An arginine projects from a helix of the target, the flowering-plant MYB-like transcription factor ETC1, with a second arginine and several leucines nearby. The binder is an antibody Fv, numbered sequentially along each chain. All structures and outcomes here are computed predictions that no experiment has verified.

Target: MADLEHSSSDETSEISHGESSQDSKVEFSEDEETLIERMFNLLGERWSLIAGRIPGRTAEEIEKYWTAKYSSSSS

Starting design: VH: QVQLQQSGAEVMKPGASVKISCKGTGYDVTKYLIEWVKQRPGHGLERIGEISPRNGVTNYNEKFRGKATFTADKSSKTAYMQLSSLTSEDSAVYYCARLDLFKSAMDYWGQGTSVTVSS VL: DVLMTQTPLSLPVSLGDQASISCRSSQSLQDFYGENYLEWYLQKPGQSPKLLIYKASNRFSGVPDRFSGSGSGTDFTLKISRVEAEDLGVYYCFQDQHIPFTFGGGTKLEIK

The predicted pose of the binder on its target:
């Protein structure tokens, strides 16, 4: 239920941020995150259907992003 | 110049199947979805569903599940809709349209393909 | 299914008139961020539909500024400030906030 600033500052991985594989993997852009949220509201937890509507992303990437983002805010 | 070119008119017998093509030019087809829309004579517009040419993922209006089947060939930049078990209710003009995901709108449309199912 | 009701069904005009077309939805088309997922399309005689307005009020590229969309929630309007011959045809609203996505029944803009 927290509608606080969930936009994190983990967008620095494109240039060189310690050169780890985690840091070199760019998260979704703000436009992509908005689109994912809209698609989830439309389609529910049907990740393969959502991935059809998100260019360049797989269902697995989207599910992992969603789970990491919203499961950490539970409790 | 974004263009969607559809295949030509079809006259079909009841019970047959027909496959309509939609070729996209002038844009990166992997960044957009293809919507399919039905227009019966004297009727309005009805959305059938969509396909992503990038990865082949489809999404259908429940009404058309089992009637319409979408495929795409990324290398030829062509999306296809097959209509099966044709009846007179399938006689219509069928459009493909490009879905712009951020506008959330069908911004460019094909010229339409007329399908006539004669008894 | 969300019912999209357009009025009038037919709108006869003289060239140069102002025209106003209504689209009403049976459920709100507004999301939590205030965006309204309603589009307007024009189908000229013998042609495919063309996008005019997206997200209720944004004109698509190349659409003349005599076209304007307004409204929110369940009540939307397309206005044409000065009708030209090229504006004649059938206007459809379309919602993509609720599955299945649905069109309105159309409004035919025609010469009186």
């Amino acid at each position: 239920m927290a509608d606080l600033e969930h936009s994190s500052s983990d967008e620095t991985s494109e240039i060189s941020h310690g050169e780890s594989s985690q840091d070199s993997k760019v998260e979704f852009s703000e436009d992509e995150e908005t689109l994912i949220e809209r698609m989830f509201n439309l389609l529910g937890e049907r990740w393969s259907l959502i991935a059809g509507r998100i260019p360049g992303r797989t269902a697995e990437e989207i599910e992992k992003y969603w789970t990491a983002k919203y499961s950490s805010s539970s409790s | 110049q974004v263009q969607l070119q559809q295949s030509g008119a079809e006259v079909m017998k009841p019970g047959a199947s027909v496959k309509i093509s939609c070729k996209g030019t002038g844009y990166d087809v992997t960044k957009y979805l293809i919507e399919w829309v039905k227009q019966r004579p004297g009727h309005g517009l009805e959305r059938i569903g969509e396909i992503s040419p990038r990865n082949g993922v489809t999404n259908y209006n429940e009404k058309f599940r089992g009637k319409a089947t979408f495929t795409a060939d990324k290398s030829s930049k062509t999306a296809y809709m097959q209509l099966s078990s044709l009846t007179s209710e399938d006689s219509a003009v069928y459009y493909c349209a490009r879905l712009d995901l951020f506008k959330s709108a069908m911004d460019y449309w094909g010229q339409g393909t007329s399908v006539t199912v004669s008894s | 299914d969300v019912l999209m009701t357009q009025t009038p069904l037919s709108l006869p005009v003289s060239l140069g008139d102002q025209a106003s077309i209504s689209c009403r939805s049976s459920q709100s088309l507004q999301d939590f961020y205030g965006e309204n997922y309603l589009e307007w399309y024009l189908q000229k005689p013998g042609q495919s539909p063309k996008l005019l307005i997206y997200k209720a009020s944004n004109r698509f590229s190349g659409v003349p500024d005599r076209f304007s969309g307004s409204g929110s929630g369940t009540d939307f309007t397309l206005k044409i400030s000065r009708v030209e011959a090229e504006d004649l045809g059938v206007y459809y609203c379309f919602q993509d906030q609720h599955i299945p996505f649905t069109f309105g029944g159309g409004t035919k803009l025609e010469i009186k």

## Candidate 1: light-chain Tyr33Asn

Tyr33, in CDR-L1, hydrogen-bonds to target Glu37. The edit's predicted effect on binding is favorable, and this becomes the working design. Asn33 only grazes target Thr34, but light-chain Phe32 now rests against target Glu37 and Arg38. The smaller side chain may let its neighbor settle onto the helix.

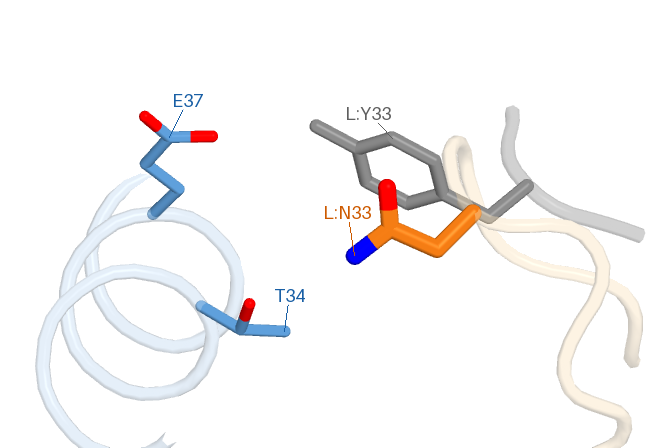
Light-chain Tyr33Asn near target Thr34 and Glu37, with the old side chain gray, the new one orange and target residues blue. Throughout, dashed lines are the polar contacts of just the one model drawn; the text follows the consensus of the predictions, so the two can differ.

## Candidate 2: heavy-chain Leu101Tyr

Leu101, in CDR-H3, lies against target Arg53 and Pro55. With this edit, the modelled complex is less stable, so Leu101 stays. Tyr101 keeps only Pro55, while heavy-chain Leu99 takes up contact with Arg53. The ring may be too bulky here.

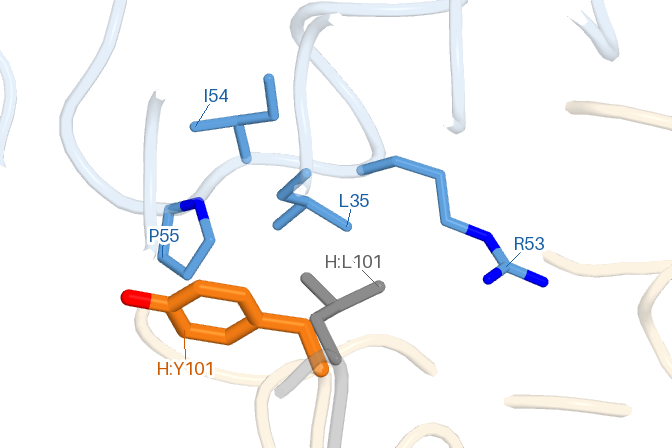
Heavy-chain Leu101Tyr beside target Arg53 and Pro55.

## Candidate 3: light-chain Ile99Leu

Ile99, in CDR-L3, touches target Leu42. According to the prediction, the variant binds about as well as the working design, which stands. Leu99 makes the same contact, suggesting that either hydrophobic shape serves.

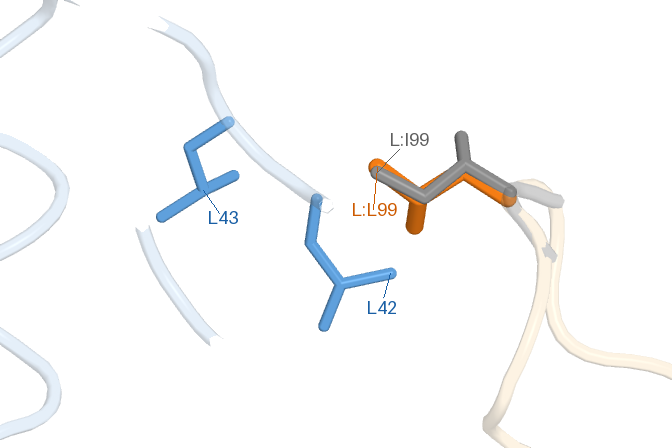
Light-chain Ile99Leu near target Leu42 and Leu43, with the old binder laid onto the new pose.

## Candidate 4: heavy-chain Thr58Ile + Leu99Glu

Thr58 (CDR-H2) skims target Leu49, and Leu99 (CDR-H3) skims target Arg53. The computed effect on binding is unfavorable, and both edits are dropped. The contacts remain marginal and do not explain the loss. Glu99 forms no salt bridge with Arg53, so an unpaired charge is one possible cost.

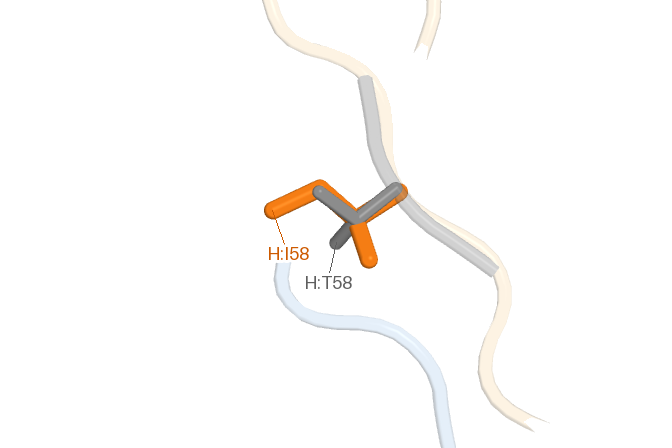
Heavy-chain Thr58Ile, with the old binder laid onto the new pose and no target residue close enough to draw.

## Candidate 5: light-chain Tyr37Gly

Tyr37, in CDR-L1, leans against target Arg38. Once the binder acquires this edit, the complex is expected to be far less stable, and Tyr37 stays. The model finds no reliable docking. Glycine removes a ring that probably braces the arginine, and may also loosen the loop.

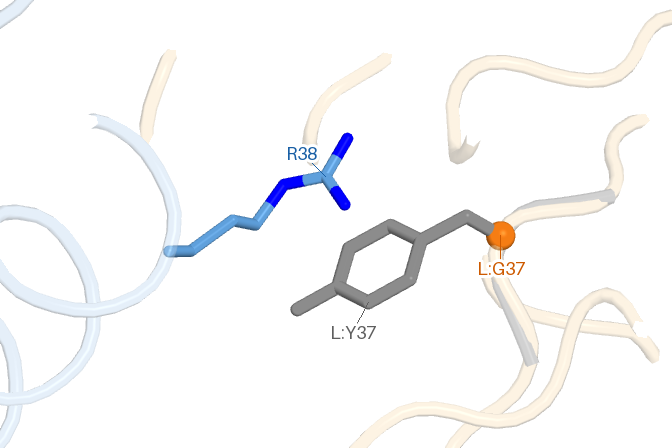
Light-chain Tyr37Gly near target Arg38, with the variant laid onto the earlier design's pose.

## Candidate 6: heavy-chain Ser52Thr + Phe102Asp

Ser52 (CDR-H2) touches target Gly52, and Phe102 (CDR-H3) covers target Asp31, Glu32, Leu35 and Pro55. The variant is predicted to bind far worse than the working design and is discarded. Its placement is uncertain. Aspartate would lose nonpolar contact and face two acidic residues, although Thr52 may share the blame.

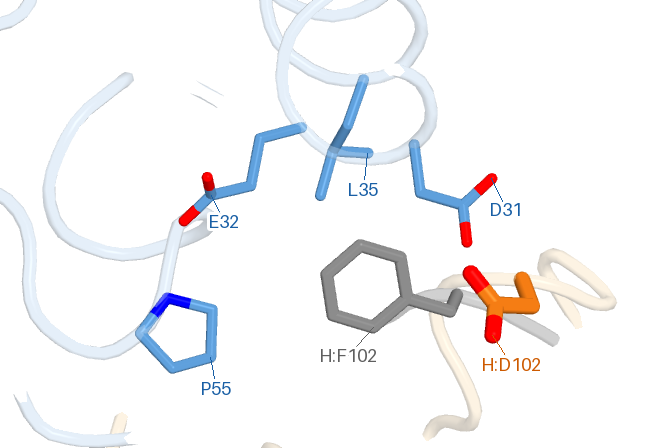
Heavy-chain Phe102Asp with target Asp31, Glu32, Leu35 and Pro55.

## Candidate 7: light-chain Gln97Trp + Ile99Leu

In CDR-L3, Gln97 hydrogen-bonds to target Arg38 and Ile99 touches target Leu42. The predicted effect on binding is strongly unfavorable, so neither edit is kept. No dependable arrangement emerges. Because Ile99Leu alone is neutral, suspicion falls on tryptophan crowding the space around Arg38.

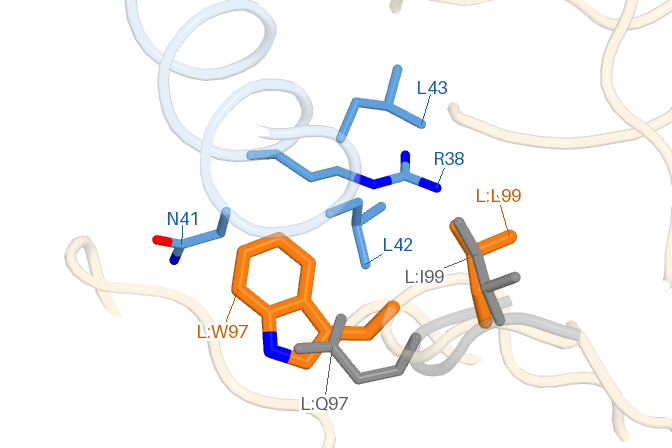
Light-chain Gln97Trp + Ile99Leu near target Arg38, Asn41 and Leu42.

## Candidate 8: heavy-chain Asn55Thr + light-chain Tyr37Gln

Asn55 (CDR-H2) brushes target Ala51 and Gly52, while Tyr37 flanks target Arg38. With both edits, the modelled complex is much less stable, and the working design stands. The binder again cannot be placed with confidence. Glutamine may be a poor substitute for the flat ring, though Thr55 is not tested separately.

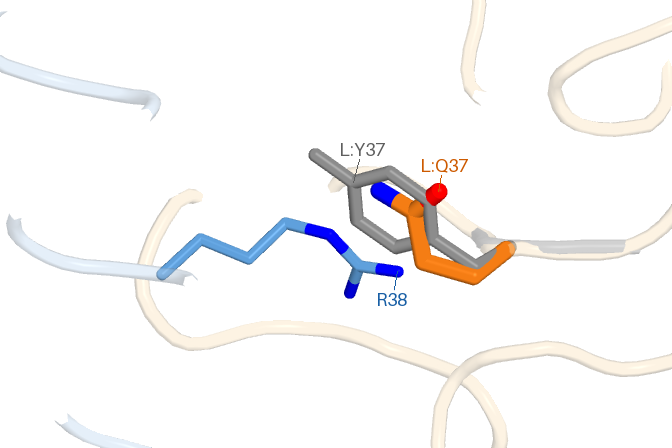
Light-chain Tyr37Gln near target Arg38, with the variant laid onto the earlier design's pose.

## Candidate 9: heavy-chain Asn55Ser + Leu101Ser

Asn55 lies at the edge of target Ala51 and Gly52, and Leu101 meets target Arg53 and Pro55. According to the prediction, this variant binds far better, and it becomes the working design.

Ser55 makes no lasting contact, while Ser101 hydrogen-bonds to the Arg53 backbone and heavy-chain Leu99 rests against that arginine. Light-chain Asp31 gains a salt bridge to target Arg38, and light-chain Phe32 reaches target Thr34. Heavy-chain Ser52 and Val57 leave Gly52. Smaller side chains may let the whole interface seat more closely, but neither edit can be credited alone.

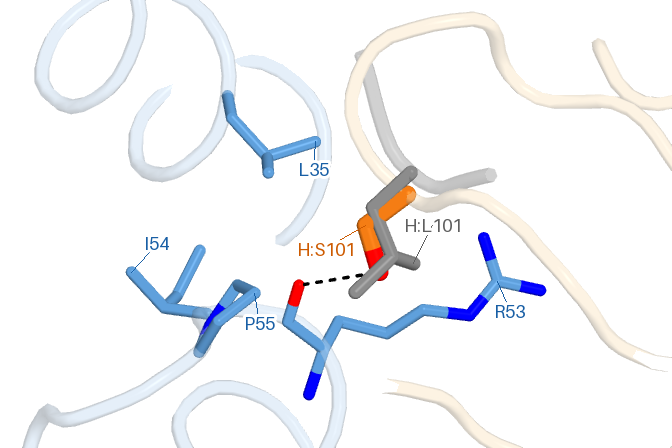
Heavy-chain Leu101Ser beside target Arg53, Ile54 and Pro55.

## Candidate 10: heavy-chain Val57Ile + light-chain Asn33Met

Val57 (CDR-H2) contacts target Ser48 and Leu49, and Asn33 now contacts target Thr34. The computed effect on binding is about null, so neither edit is adopted. Ile57 additionally reaches target Ala51 and Gly52, but Met33 finds no steady partner, and heavy-chain Arg54 loses its hydrogen bonds to the target backbone. Gains and losses may cancel.

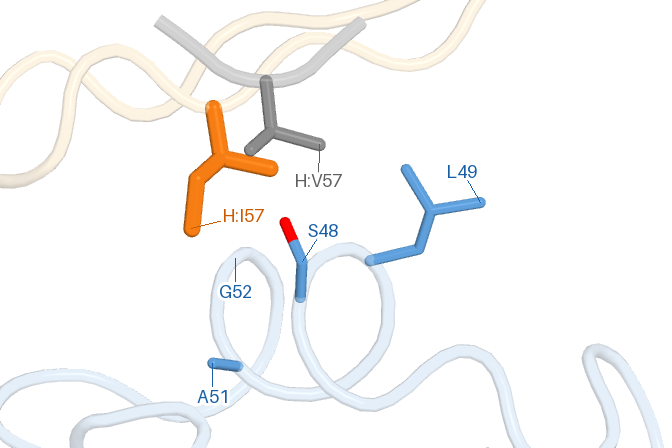
Heavy-chain Val57Ile with target Ser48, Leu49, Ala51 and Gly52.

## Candidate 11: heavy-chain Leu33Lys + Ser104Thr

Leu33 (CDR-H1) sits against target Gly52 and Arg53, and Ser104 (CDR-H3) hydrogen-bonds to target Arg38. Given these edits, the complex is expected to be far less stable, and both are dropped. Lys33 keeps the contacts but brings positive charge close to Arg53. Thr104 loses the hydrogen bond, and light-chain Asp96 loses its salt bridge to Arg38. Trouble at both arginines probably outweighs a new salt bridge from heavy-chain Glu35 to Arg53.

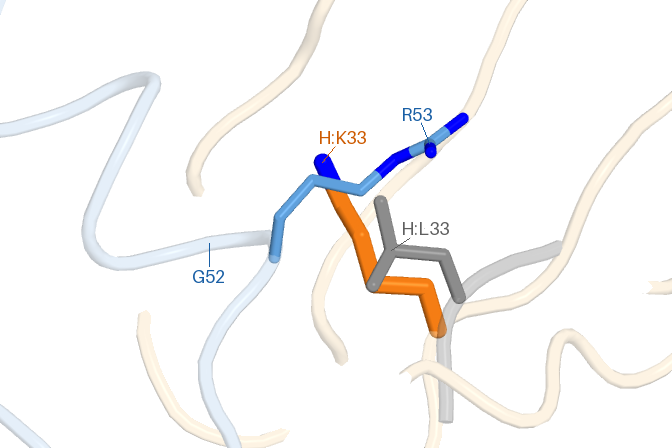
Heavy-chain Leu33Lys beside target Gly52 and Arg53.

## Candidate 12: heavy-chain Phe102Ile + light-chain Tyr37Thr

Phe102 covers the patch around target Leu35 and Pro55, and Tyr37 borders target Arg38. The variant is predicted to bind far worse than the working design and is set aside. The binder shifts, taking Ile102 to target Trp47, Ser48 and Ala59, and Thr37 to target Leu49. Losing both rings seems to undo the original fit, though their shares cannot be separated.

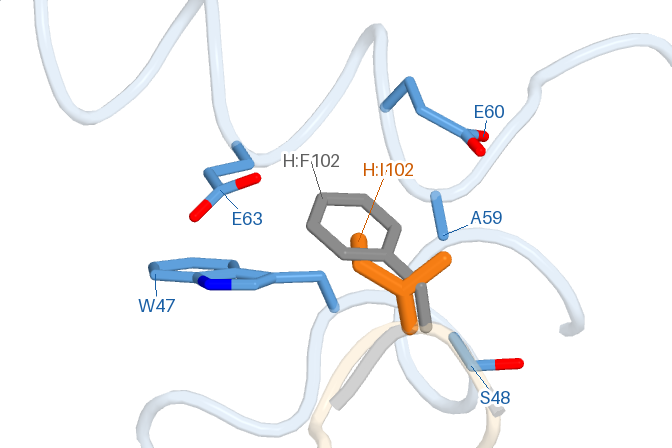
Heavy-chain Phe102Ile near target Trp47, Ser48 and Ala59, with the old binder laid onto the new pose.

## Candidate 13: heavy-chain Phe102Tyr + light-chain Asp31Ser

Phe102 spans target Asp31, Glu32, Leu35 and Pro55, while the light chain's own Asp31 (CDR-L1) pairs with target Arg38. The predicted effect on binding is essentially null, and the working design stands. Tyr102 preserves the ring's contacts, and Ser31 gives up the salt bridge. That bridge may be dispensable while other groups hold Arg38.

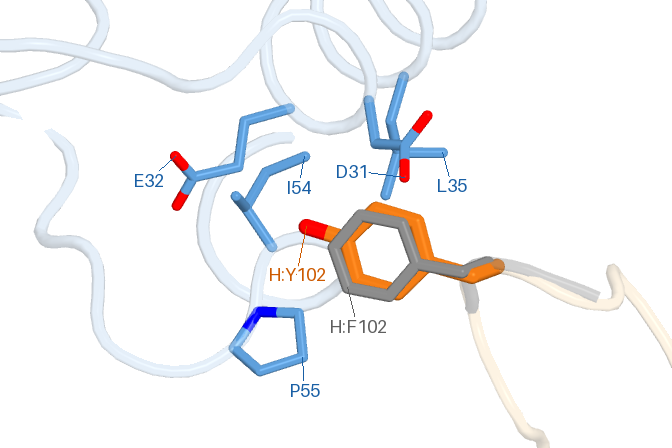
Heavy-chain Phe102Tyr with target Asp31, Glu32, Leu35 and Pro55.

## Candidate 14: heavy-chain Arg54Ser + light-chain Gln97His

Arg54 (CDR-H2) hydrogen-bonds to the backbone of target Ala51, Ile54 and Arg57, and Gln97 bonds to target Arg38. With these edits, the modelled complex is about as stable as before, and neither is kept. Ser54 loses steady contact, His97 only grazes target Arg38 and Leu42, and light-chain Asp31 loses its salt bridge. Heavy-chain Ser52 and Val57 return to target Gly52, perhaps compensating.

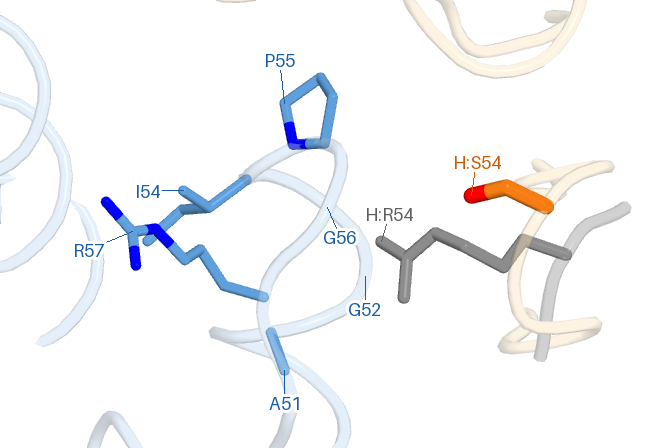
Heavy-chain Arg54Ser near target Ala51, Ile54 and Arg57.

## Candidate 15: heavy-chain Leu33Glu + Phe102Tyr

Leu33 adjoins target Gly52 and Arg53, and Phe102 occupies the patch around target Leu35. According to the prediction, the variant binds much like the working design, which stays. Both positions keep their contacts, and Glu33 adds a salt bridge to Arg53. The cost of shedding water from the new charge may offset that pairing.

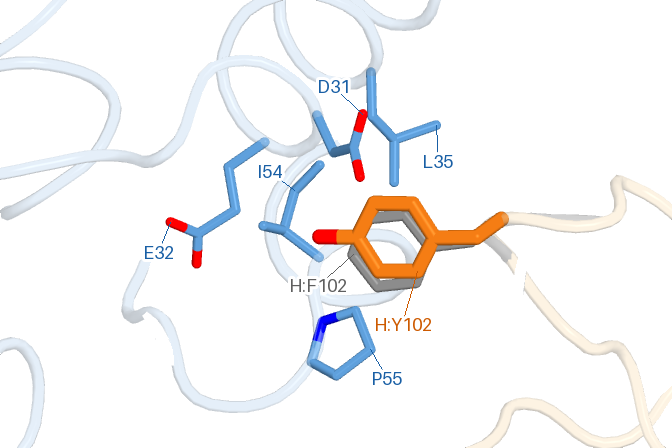
Heavy-chain Phe102Tyr with target Asp31, Glu32, Leu35 and Pro55, the old binder laid onto the new pose.

## Candidate 16: heavy-chain Arg54Ser

This edit alone replaces the arginine that bonds to the backbone of target Ala51, Ile54 and Arg57. Its computed effect on binding is about null, and Arg54 stays. Those bonds vanish, while heavy-chain Ser52 and Val57 meet target Gly52, and heavy-chain Glu50 presses against target Arg53. Nearby packing apparently makes up the difference.

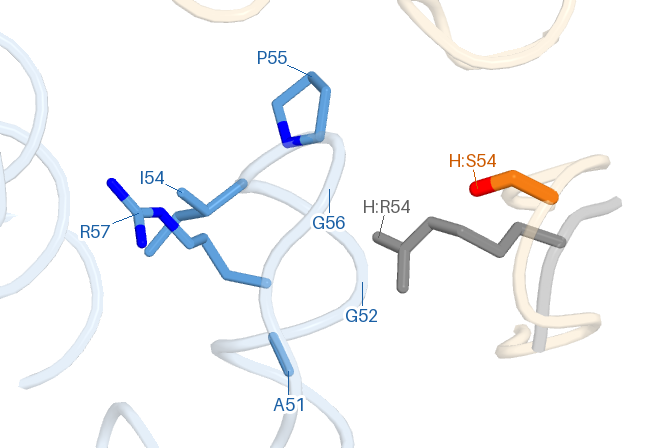
Heavy-chain Arg54Ser near target Ala51, Ile54, Gly56 and Arg57.

## The final design and what ETC1 wants

Candidate 9 is the best overall, carrying light-chain Tyr33Asn and heavy-chain Asn55Ser + Leu101Ser. Its interface is modelled with confidence, and it is predicted to bind far better than the starting design.

Final design: VH: QVQLQQSGAEVMKPGASVKISCKGTGYDVTKYLIEWVKQRPGHGLERIGEISPRSGVTNYNEKFRGKATFTADKSSKTAYMQLSSLTSEDSAVYYCARLDSFKSAMDYWGQGTSVTVSS VL: DVLMTQTPLSLPVSLGDQASISCRSSQSLQDFNGENYLEWYLQKPGQSPKLLIYKASNRFSGVPDRFSGSGSGTDFTLKISRVEAEDLGVYYCFQDQHIPFTFGGGTKLEIK

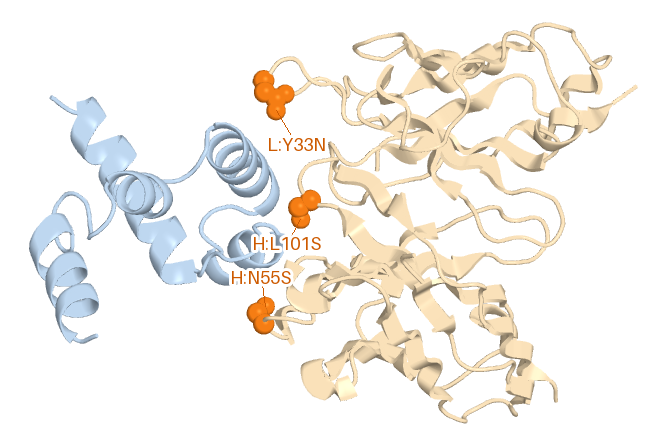
The whole final complex, with the target pale blue, the binder pale orange and side chains that differ from the start as orange spheres.

The predictions favor surrounding target Arg38 with rings and polar partners: light-chain Tyr37, Phe32 and Asp96, plus heavy-chain Ser104. Tyr37 has the clearest support, since every variant replacing it fares far worse. At target Arg53, they favor the salt bridge from heavy-chain Glu50, nonpolar contact from heavy-chain Leu99, and a small backbone-bonding serine at heavy-chain 101, tested only alongside Ser55.

Heavy-chain 102 appears to need phenylalanine or tyrosine over target Leu35 and Pro55. Light-chain 99 accepts isoleucine or leucine against target Leu42, and light-chain 33 does better with asparagine than tyrosine. Heavy-chain Arg54 is replaceable despite its hydrogen bonds.

The predictions argue against tyrosine at heavy-chain 101 and, from paired edits, against tryptophan at light-chain 97, acid at heavy-chain 102 and added positive charge beside target Arg53.